Side-chain replacements in a minibinder against a Sulfolobaceae phosphoesterase

The starting design was a 63-residue, three-helix minibinder set against a calcineurin-like phosphoesterase domain-containing protein from Sulfolobaceae. All structures and outcomes here came from structure prediction, and binding was never measured.

Target sequence: MAIMALITRLPCENSLIEKINSLNVDYVVGLGDVECPQFLRDFYGILGEMDNITTMKYLKNTGKLIESSFLTFSTNFSNITITHFPPRLEYGSLIVRNQILTNSPKIVFHGHSEVQKIYNLGLTKIVSIGSGEKGYYVIYDSNMNEIILKRSSH

Starting binder: MFSEREREGFIRESEELAEEAKEQGSEEEFELLEEYVERMRELGEEDDPPEIFYELRKRLLEI

This is the structural model for those sequences.
């Protein structure tokens, strides 16, 4: 039983960090480009293209880095399928798209997009979690496969 | 199938990472990032920038 907050593109701003830390979740899972992960509670994550070397080494050295290539399946932390880049050609990854079509996971979460939405690719439900800078995040209950799209204060 | 804006964004992001490595005195990381900045500058239509990014990150983690 794990309830997770999924975030991506989160700048190191106190109000955003405090909001995420206030959530009643078991883990915070980063889908890349999360600045200052050392200030986030129970954080684990994959990398995005804007993550600096300091962040990469911090996550690796503290055991918080979820090792990934294109599509990452369940980890020691949760049964979750995640990736950074969208499964598309335009500013995304065709390799991720092909892996999804081949493996047909039930749900895939991705970052790298400003738009929070749910859509389908083949038999797979795709969740774009949206930019944390704009207050977007997603709550996922892995036991119930329940997805809740959220946006903090506007 | 990269737009000009997307290409420029990837290049700028890679240059920022290289500058950070230089400031930290991380010579091996700096040289690797400079190599990948050049690859990003010369992207053709058959290149897949996320693949280049993942290759870079794997090599950085090996240092």
């Amino acid at each position: 039983m794990a309830i997770m907050a999924l975030i991506t593109r989160l700048p190191c701003e106190n109000s955003l960090i405090e909001k995420i830390n206030s959530l009643n979740v078991d883990y915070v899972v980063g889908l890349g480009d999360v600045e200052c992960p050392q200030f986030l509670r129970d954080f684990y994550g994959i990398l995005g293209e804007m993550d600096n070397i300091t962040t990469m080494k911090y996550l690796k050295n503290t055991g918080k880095l979820i090792e990934s290539s294109f599509l990452t399946f369940s980890t020691n932390f949760s049964n979750i399928t995640i990736t950074h880049f969208p499964p598309r050609l335009e500013y995304g990854s065709l390799i991720v798209r092909n892996q999804i079509l081949t493996n047909s996971p039930k749900i895939v979460f991705h970052g790298h997009s400003e738009v929070q939405k749910i859509y389908n690719l083949g038999l797979t439900k795709i969740v774009s979690i949206g930019s944390g800078e704009k207050g977007y995040y997603v709550i996922y209950d892995s036991n119930m496969n329940e997805i809740i799209l959220k946006r903090s204060s506007h | 199938m990269f737009s000009e804006r997307e290409r420029e964004g990837f290049i700028r992001e890679s240059e920022e990472l290289a500058e950070e490595a230089k400031e930290q005195g991380s010579e091996e990381e700096f040289e690797l990032l400079e190599e990948y900045v050049e690859r990003m500058r010369e992207l053709g239509e058959e290149d897949d920038p996320p693949e280049i990014f993942y290759e870079l990150r794997k090599r950085l983690l090996e240092i």

Helix 1 ran along the target's Glu49, Met50, Asn52 and Thr54, and Glu29 in helix 2 formed a salt bridge with target Lys57. Helix 3 covered the target's Leu47, Gly48, Met56, Phe85 and Ile95. Each step was compared with the parent, the best design up to that point.

Step 1. L60N ranked worse than the parent. Binder Leu60, late in helix 3, had rested against target Met56, and with asparagine the binder could not be placed reliably. A small polar amide was probably a poor partner for the nonpolar methionine.

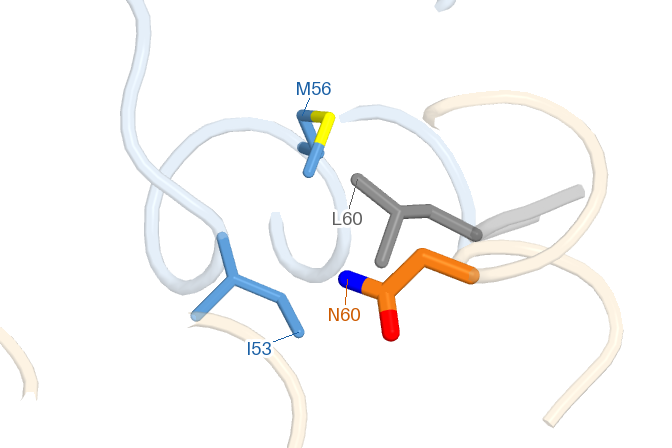
L60N beside target Ile53 and Met56, with the old side chain in gray, the new one in orange and target residues in blue. Dashes in these pictures mark polar contacts in a single prediction; the text follows the consensus of the predictions, so the two can differ.

Step 2. E13R raised the predicted affinity. Glu13 in helix 1 had touched target Met50 while holding its negative charge close to target Glu49. Arginine kept the methionine contact and removed the clash of charges, which likely explained the gain, since no salt bridge appeared. This variant became the parent.

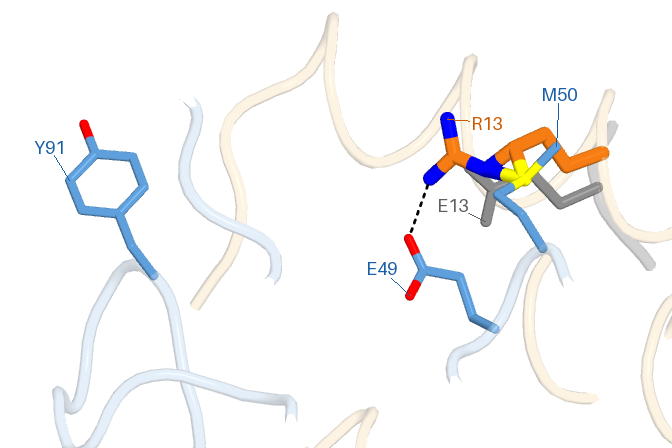
E13R with target Glu49, Met50 and Tyr91.

Step 3. Y36F left the ranking about the same. Tyr36 in helix 2 had only grazed target Glu49, and phenylalanine made no lasting contact, so the hydroxyl seemed dispensable. Binder Arg13 gained hydrogen bonds to the backbone of target Glu49 and Met50, without net benefit. The parent was retained.

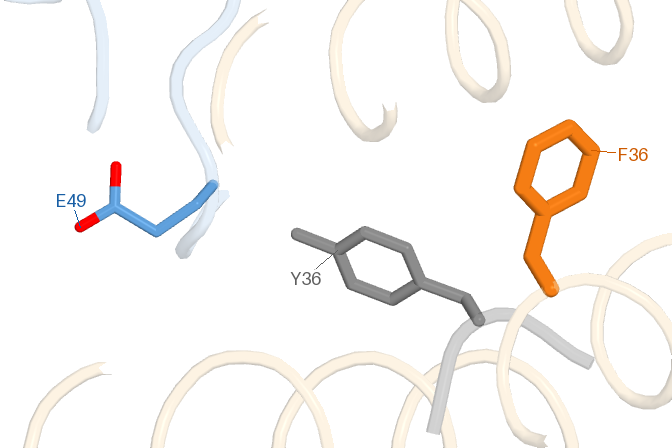
Y36F near target Glu49.

Step 4. Y36K weakened the modelled interaction. Although lysine might have paired with target Glu49, the complex lost any well-defined arrangement. The tyrosine's marginal contact did not explain this; perhaps an aromatic ring here supported the binder's own fold.

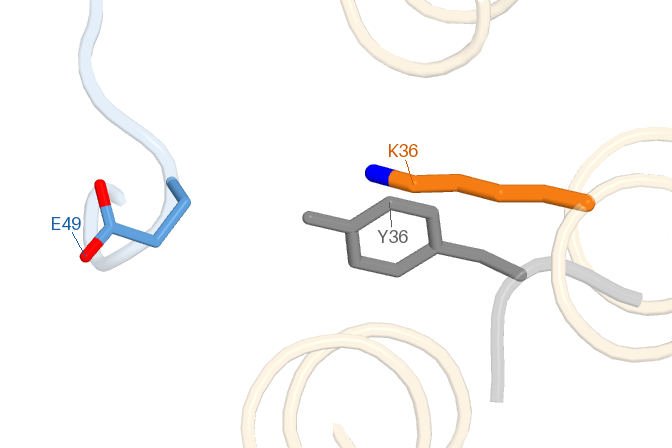
Y36K near target Glu49.

Step 5. F10R/D48F/P50F ranked far worse, and the binder's position became uncertain. Phe10 in helix 1 had lain against target Glu49 and Phe85, Asp48 in the loop before helix 3 had hydrogen-bonded to the backbone of target Leu94, and Pro50 had met target Phe85 and Ser93. Added charge, a lost hydrogen bond or excess bulk could each have been responsible.

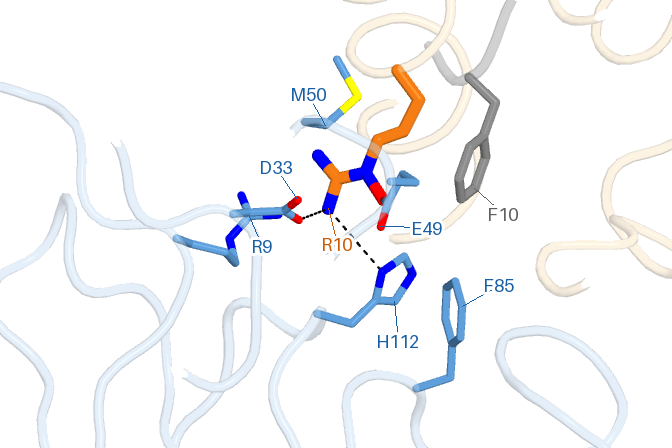
F10R with target residues including Glu49, Met50 and Phe85.

Step 6. With F53R, predicted affinity fell sharply. The ring of Phe53 in helix 3 had covered target Gly48, Glu49 and Phe85, whereas arginine gave no dependable placement. Burying a charge against glycine and an aromatic ring probably cost more than the nearby glutamate could repay.

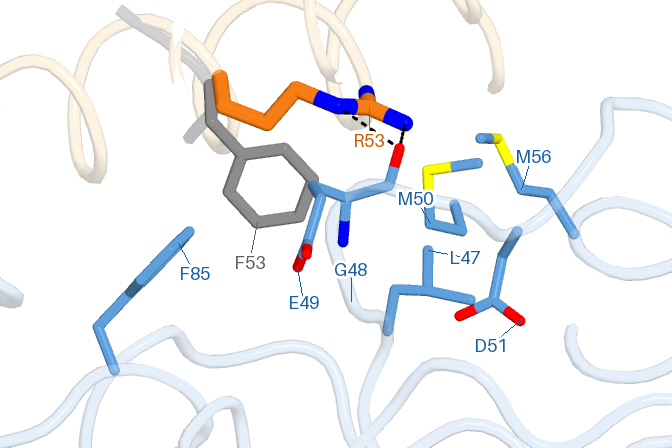
F53R with target residues including Gly48, Glu49 and Phe85.

Step 7. M1W made no appreciable difference to the ranking and was not kept. The binder's first residue had brushed target Leu89, Glu90 and Tyr91, and tryptophan only skimmed the first two. The larger side chain apparently found no pocket to fill.

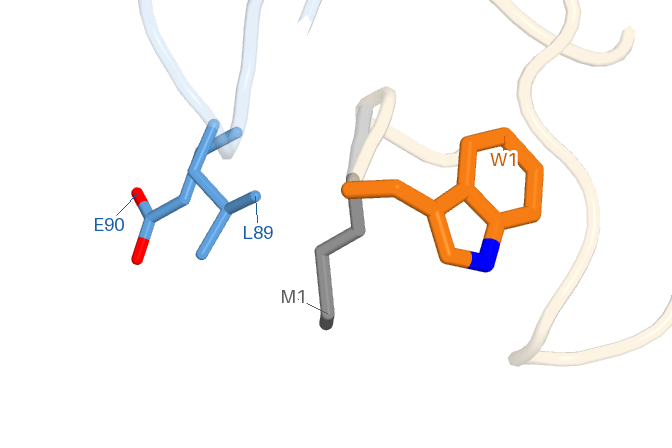
M1W beside target Leu89 and Glu90.

Step 8. R13Y/R39A/D48E was expected to hurt binding. The binder's Arg13 had contacted target Met50, its Asp48 had bonded to the backbone of target Leu94, and its Arg39 in helix 2 had no regular partner. No reliable complex emerged, and the replacements could not be judged separately.

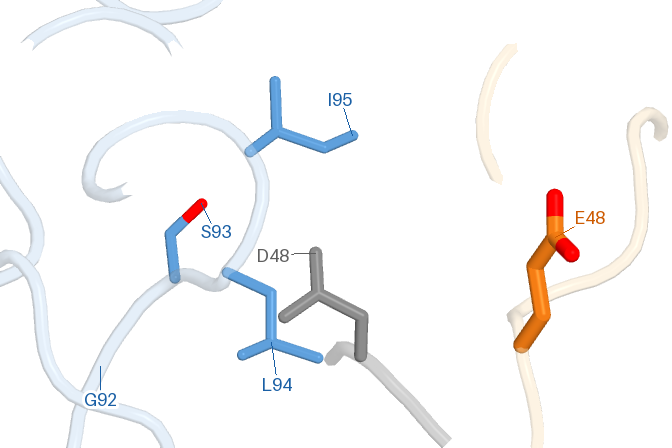
D48E, with the variant laid onto the parent's pose, near target Gly92, Ser93, Leu94 and Ile95.

Step 9. Q24L made the modelled interaction much stronger. Gln24 in helix 1 had hardly reached target Thr54 in the parent, while Leu24 hydrogen-bonded through its backbone to target Lys57. Farther away, binder Asp48 gained a salt bridge to target Arg88, and binder Met1 and Phe2 engaged target Gly92 and Ser93, although contacts with target Tyr91 and Ser69 were lost. Leucine favors helices and may have seated the whole binder better, but its own contact did not explain so large a gain. The variant became the parent.

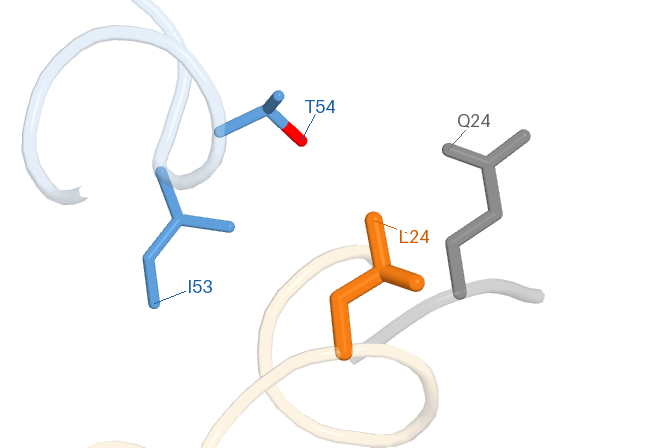
Q24L beside target Ile53 and Thr54.

Step 10. D48E alone ranked far worse. Binder Asp48 had held the salt bridge to target Arg88 and hydrogen bonds to target Ser93 and the backbone of Leu94 and Ile95. Glutamate merely brushed target Leu89 and Gly92, and new bonds from binder Glu51 did not compensate. With charge unchanged, the extra methylene probably carried the carboxylate out of position.

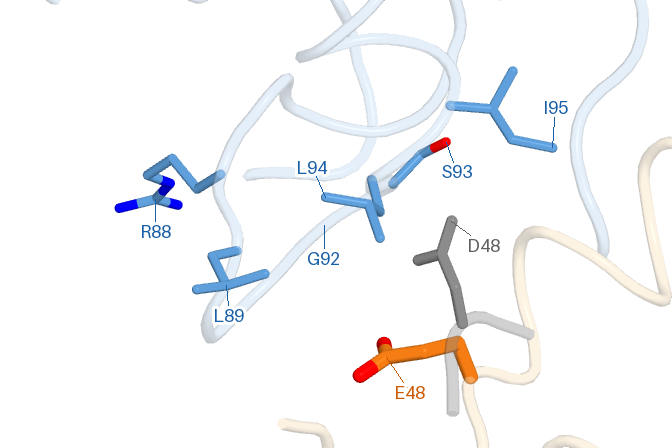
D48E with target Arg88, Leu89 and Gly92 through Ile95.

Step 11. R13E, a return to the starting residue, greatly lowered the predicted affinity. Glutamate still touched target Met50 but lost arginine's hydrogen bond to its backbone, and the distant salt bridge to target Arg88 disappeared too. As in step 2, an acid seemed ill suited to the surface around target Glu49.

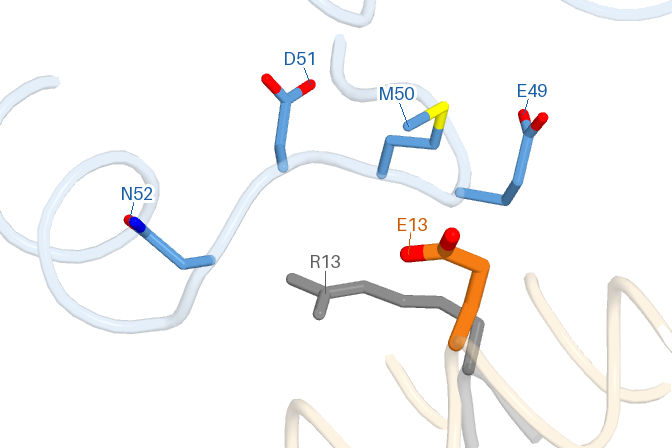
R13E with target Glu49, Met50, Asp51 and Asn52.

Step 12. For F2I, the modelled interaction was weaker. Phe2, in the binder's opening loop, had lain across target Gly92 and Ser93, while isoleucine made no steady contact. The neighboring backbone bond from binder Met1 and the salt bridge to target Arg88 were also lost. A flat ring may have fitted this loop better than a short, branched chain.

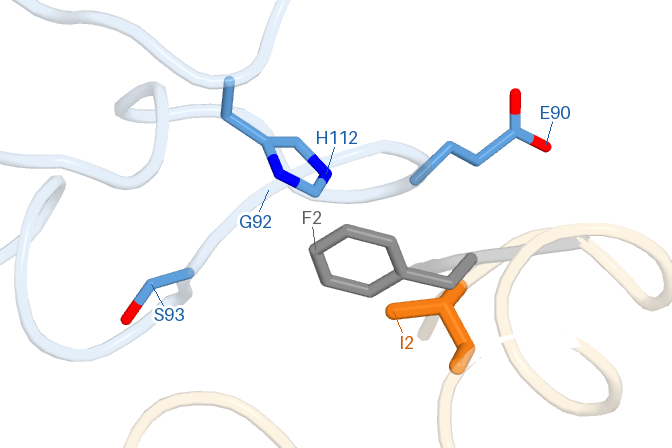
F2I with target Glu90, Gly92, Ser93 and His112.

Step 13. L17Q/L24E/D48E ranked far below the parent, with no trustworthy placement. In helix 1, Leu17 had leaned on target Asn52 and Leu24 had bonded to target Lys57, and both became polar. Because D48E had been very damaging alone, the cost of losing either leucine remained unknown.

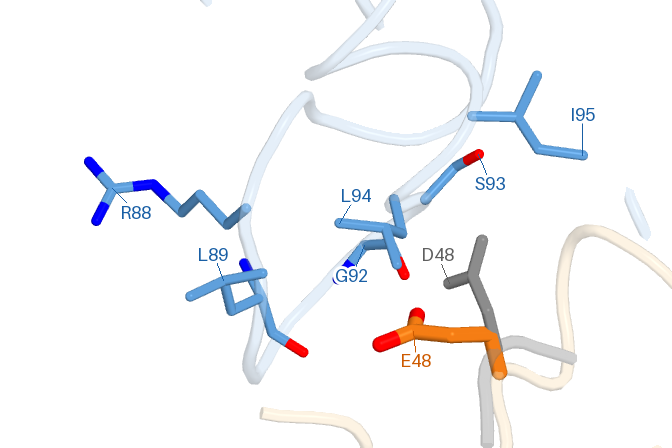
D48E beside target Arg88, Ser93, Leu94 and Ile95.

Step 14. D48N/Y54R/R57H lowered the predicted affinity. Neutral Asn48 lost the salt bridge and only skimmed the target's Gly92 to Ile95 stretch. In helix 3, Tyr54 had contacted target Thr72 and Phe85 and hydrogen-bonded to target Thr83 and the backbone of His84 and Phe85; arginine just met target Ser69. His57 touched target Leu47, Gly48 and Met56 but lacked Arg57's bonds to the backbone of target Gly48 and Asp51. Any of these losses could have mattered.

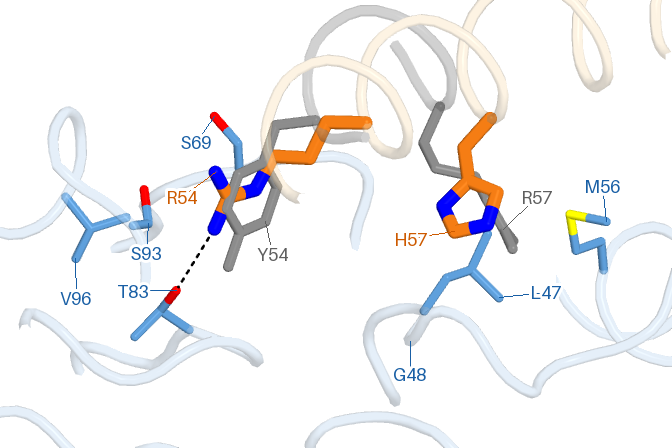
Y54R and R57H with target residues including Leu47, Gly48, Met56, Ser69 and Thr83.

Step 15. Y54R by itself was also expected to hurt binding. Arginine held no consistent contact, giving up the tyrosine's packing and its hydrogen bonds to target Thr83, His84 and Phe85. The long, positive side chain apparently found no substitute partner there.

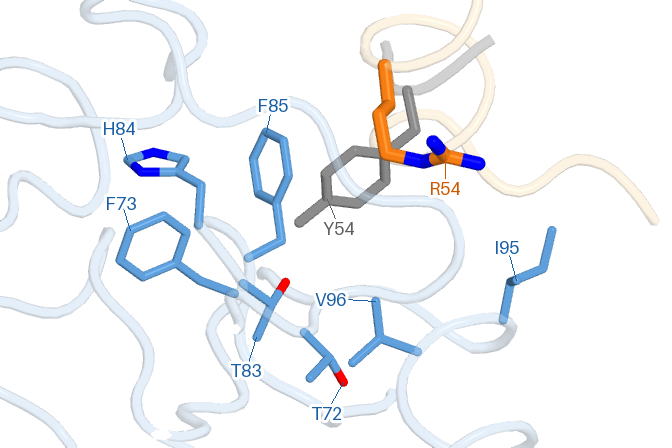
Y54R with target residues including Thr72, Thr83, His84 and Phe85.

Step 16. P50M made the modelled interaction much weaker. At the start of helix 3, methionine kept proline's contacts with target Phe85 and Ser93 and added Gly92, but binder Met1 and Phe2 lost their hold on that loop. It may have crowded them out, or proline's rigidity may have been needed to position binder Asp48.

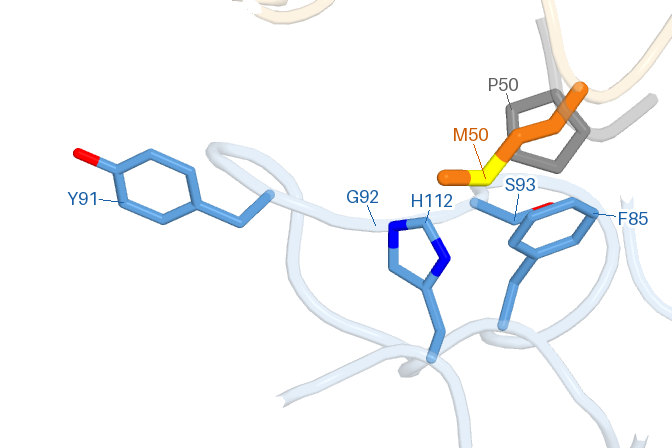
P50M with target residues including Phe85, Gly92 and Ser93.

Step 17. E51Q/Y54E/R57Q ranked better, and the binder shifted on the target. In helix 3, Gln51 kept the contact with target Ile95. Glu54 gave up tyrosine's bonds but hydrogen-bonded to target Ser69 and still touched Phe85. Gln57 retained target Leu47 and the backbone bond to Gly48, losing Asp51 and adding Met56. Binder Glu6 regained target Tyr91, while binder Met1 and Phe2 let go of target Gly92 and Ser93, so those contacts were dispensable in this arrangement. The polar side chains may have suited the shifted position, but none could be credited alone. All three were kept.

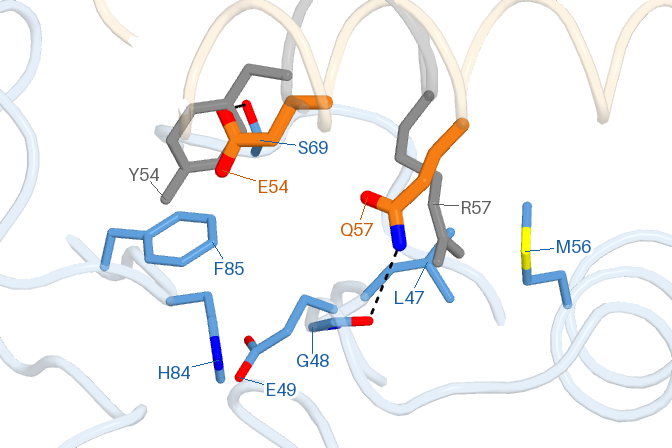
Y54E and R57Q with target residues including Leu47, Gly48, Met56, Ser69 and Phe85.

The best design overall carried E13R/Q24L/E51Q/Y54E/R57Q. It ranked far better than the start, and its interface was predicted with confidence.

Final binder: MFSEREREGFIRRSEELAEEAKELGSEEEFELLEEYVERMRELGEEDDPPQIFEELQKRLLEI

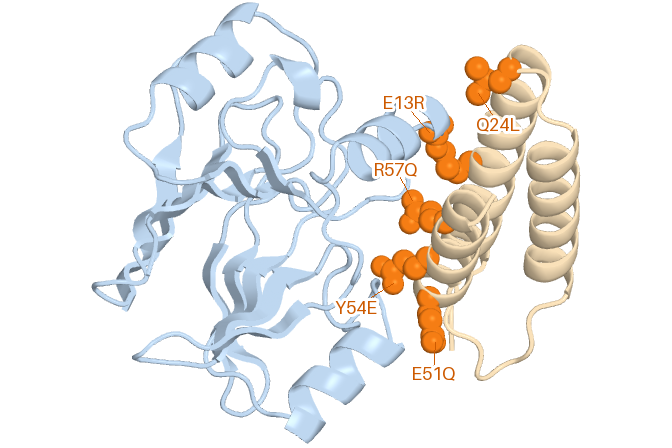
The final complex, with the target in pale blue, the binder in pale orange and side chains that differ from the start as orange spheres.

For this target, the predictions favored arginine at binder position 13, bonding to the backbone of target Glu49 and Met50, and leucine at 24, which ended up against target Ile53. They favored aspartate at 48 for the target's Ser93 to Ile95 stretch, with proline at 50 beside target Phe85. Nonpolar side chains suited the rest of the contact surface: phenylalanine at 53 by target Glu49, leucine at 60 on target Met56, and probably phenylalanine at 10. Gln51, Glu54 and Gln57 were favored as a set. The predictions argued against glutamate at 13 or 48, arginine at 53 or 54, lysine at 36, methionine at 50, asparagine at 60 and, in the arrangement tested, isoleucine at 2.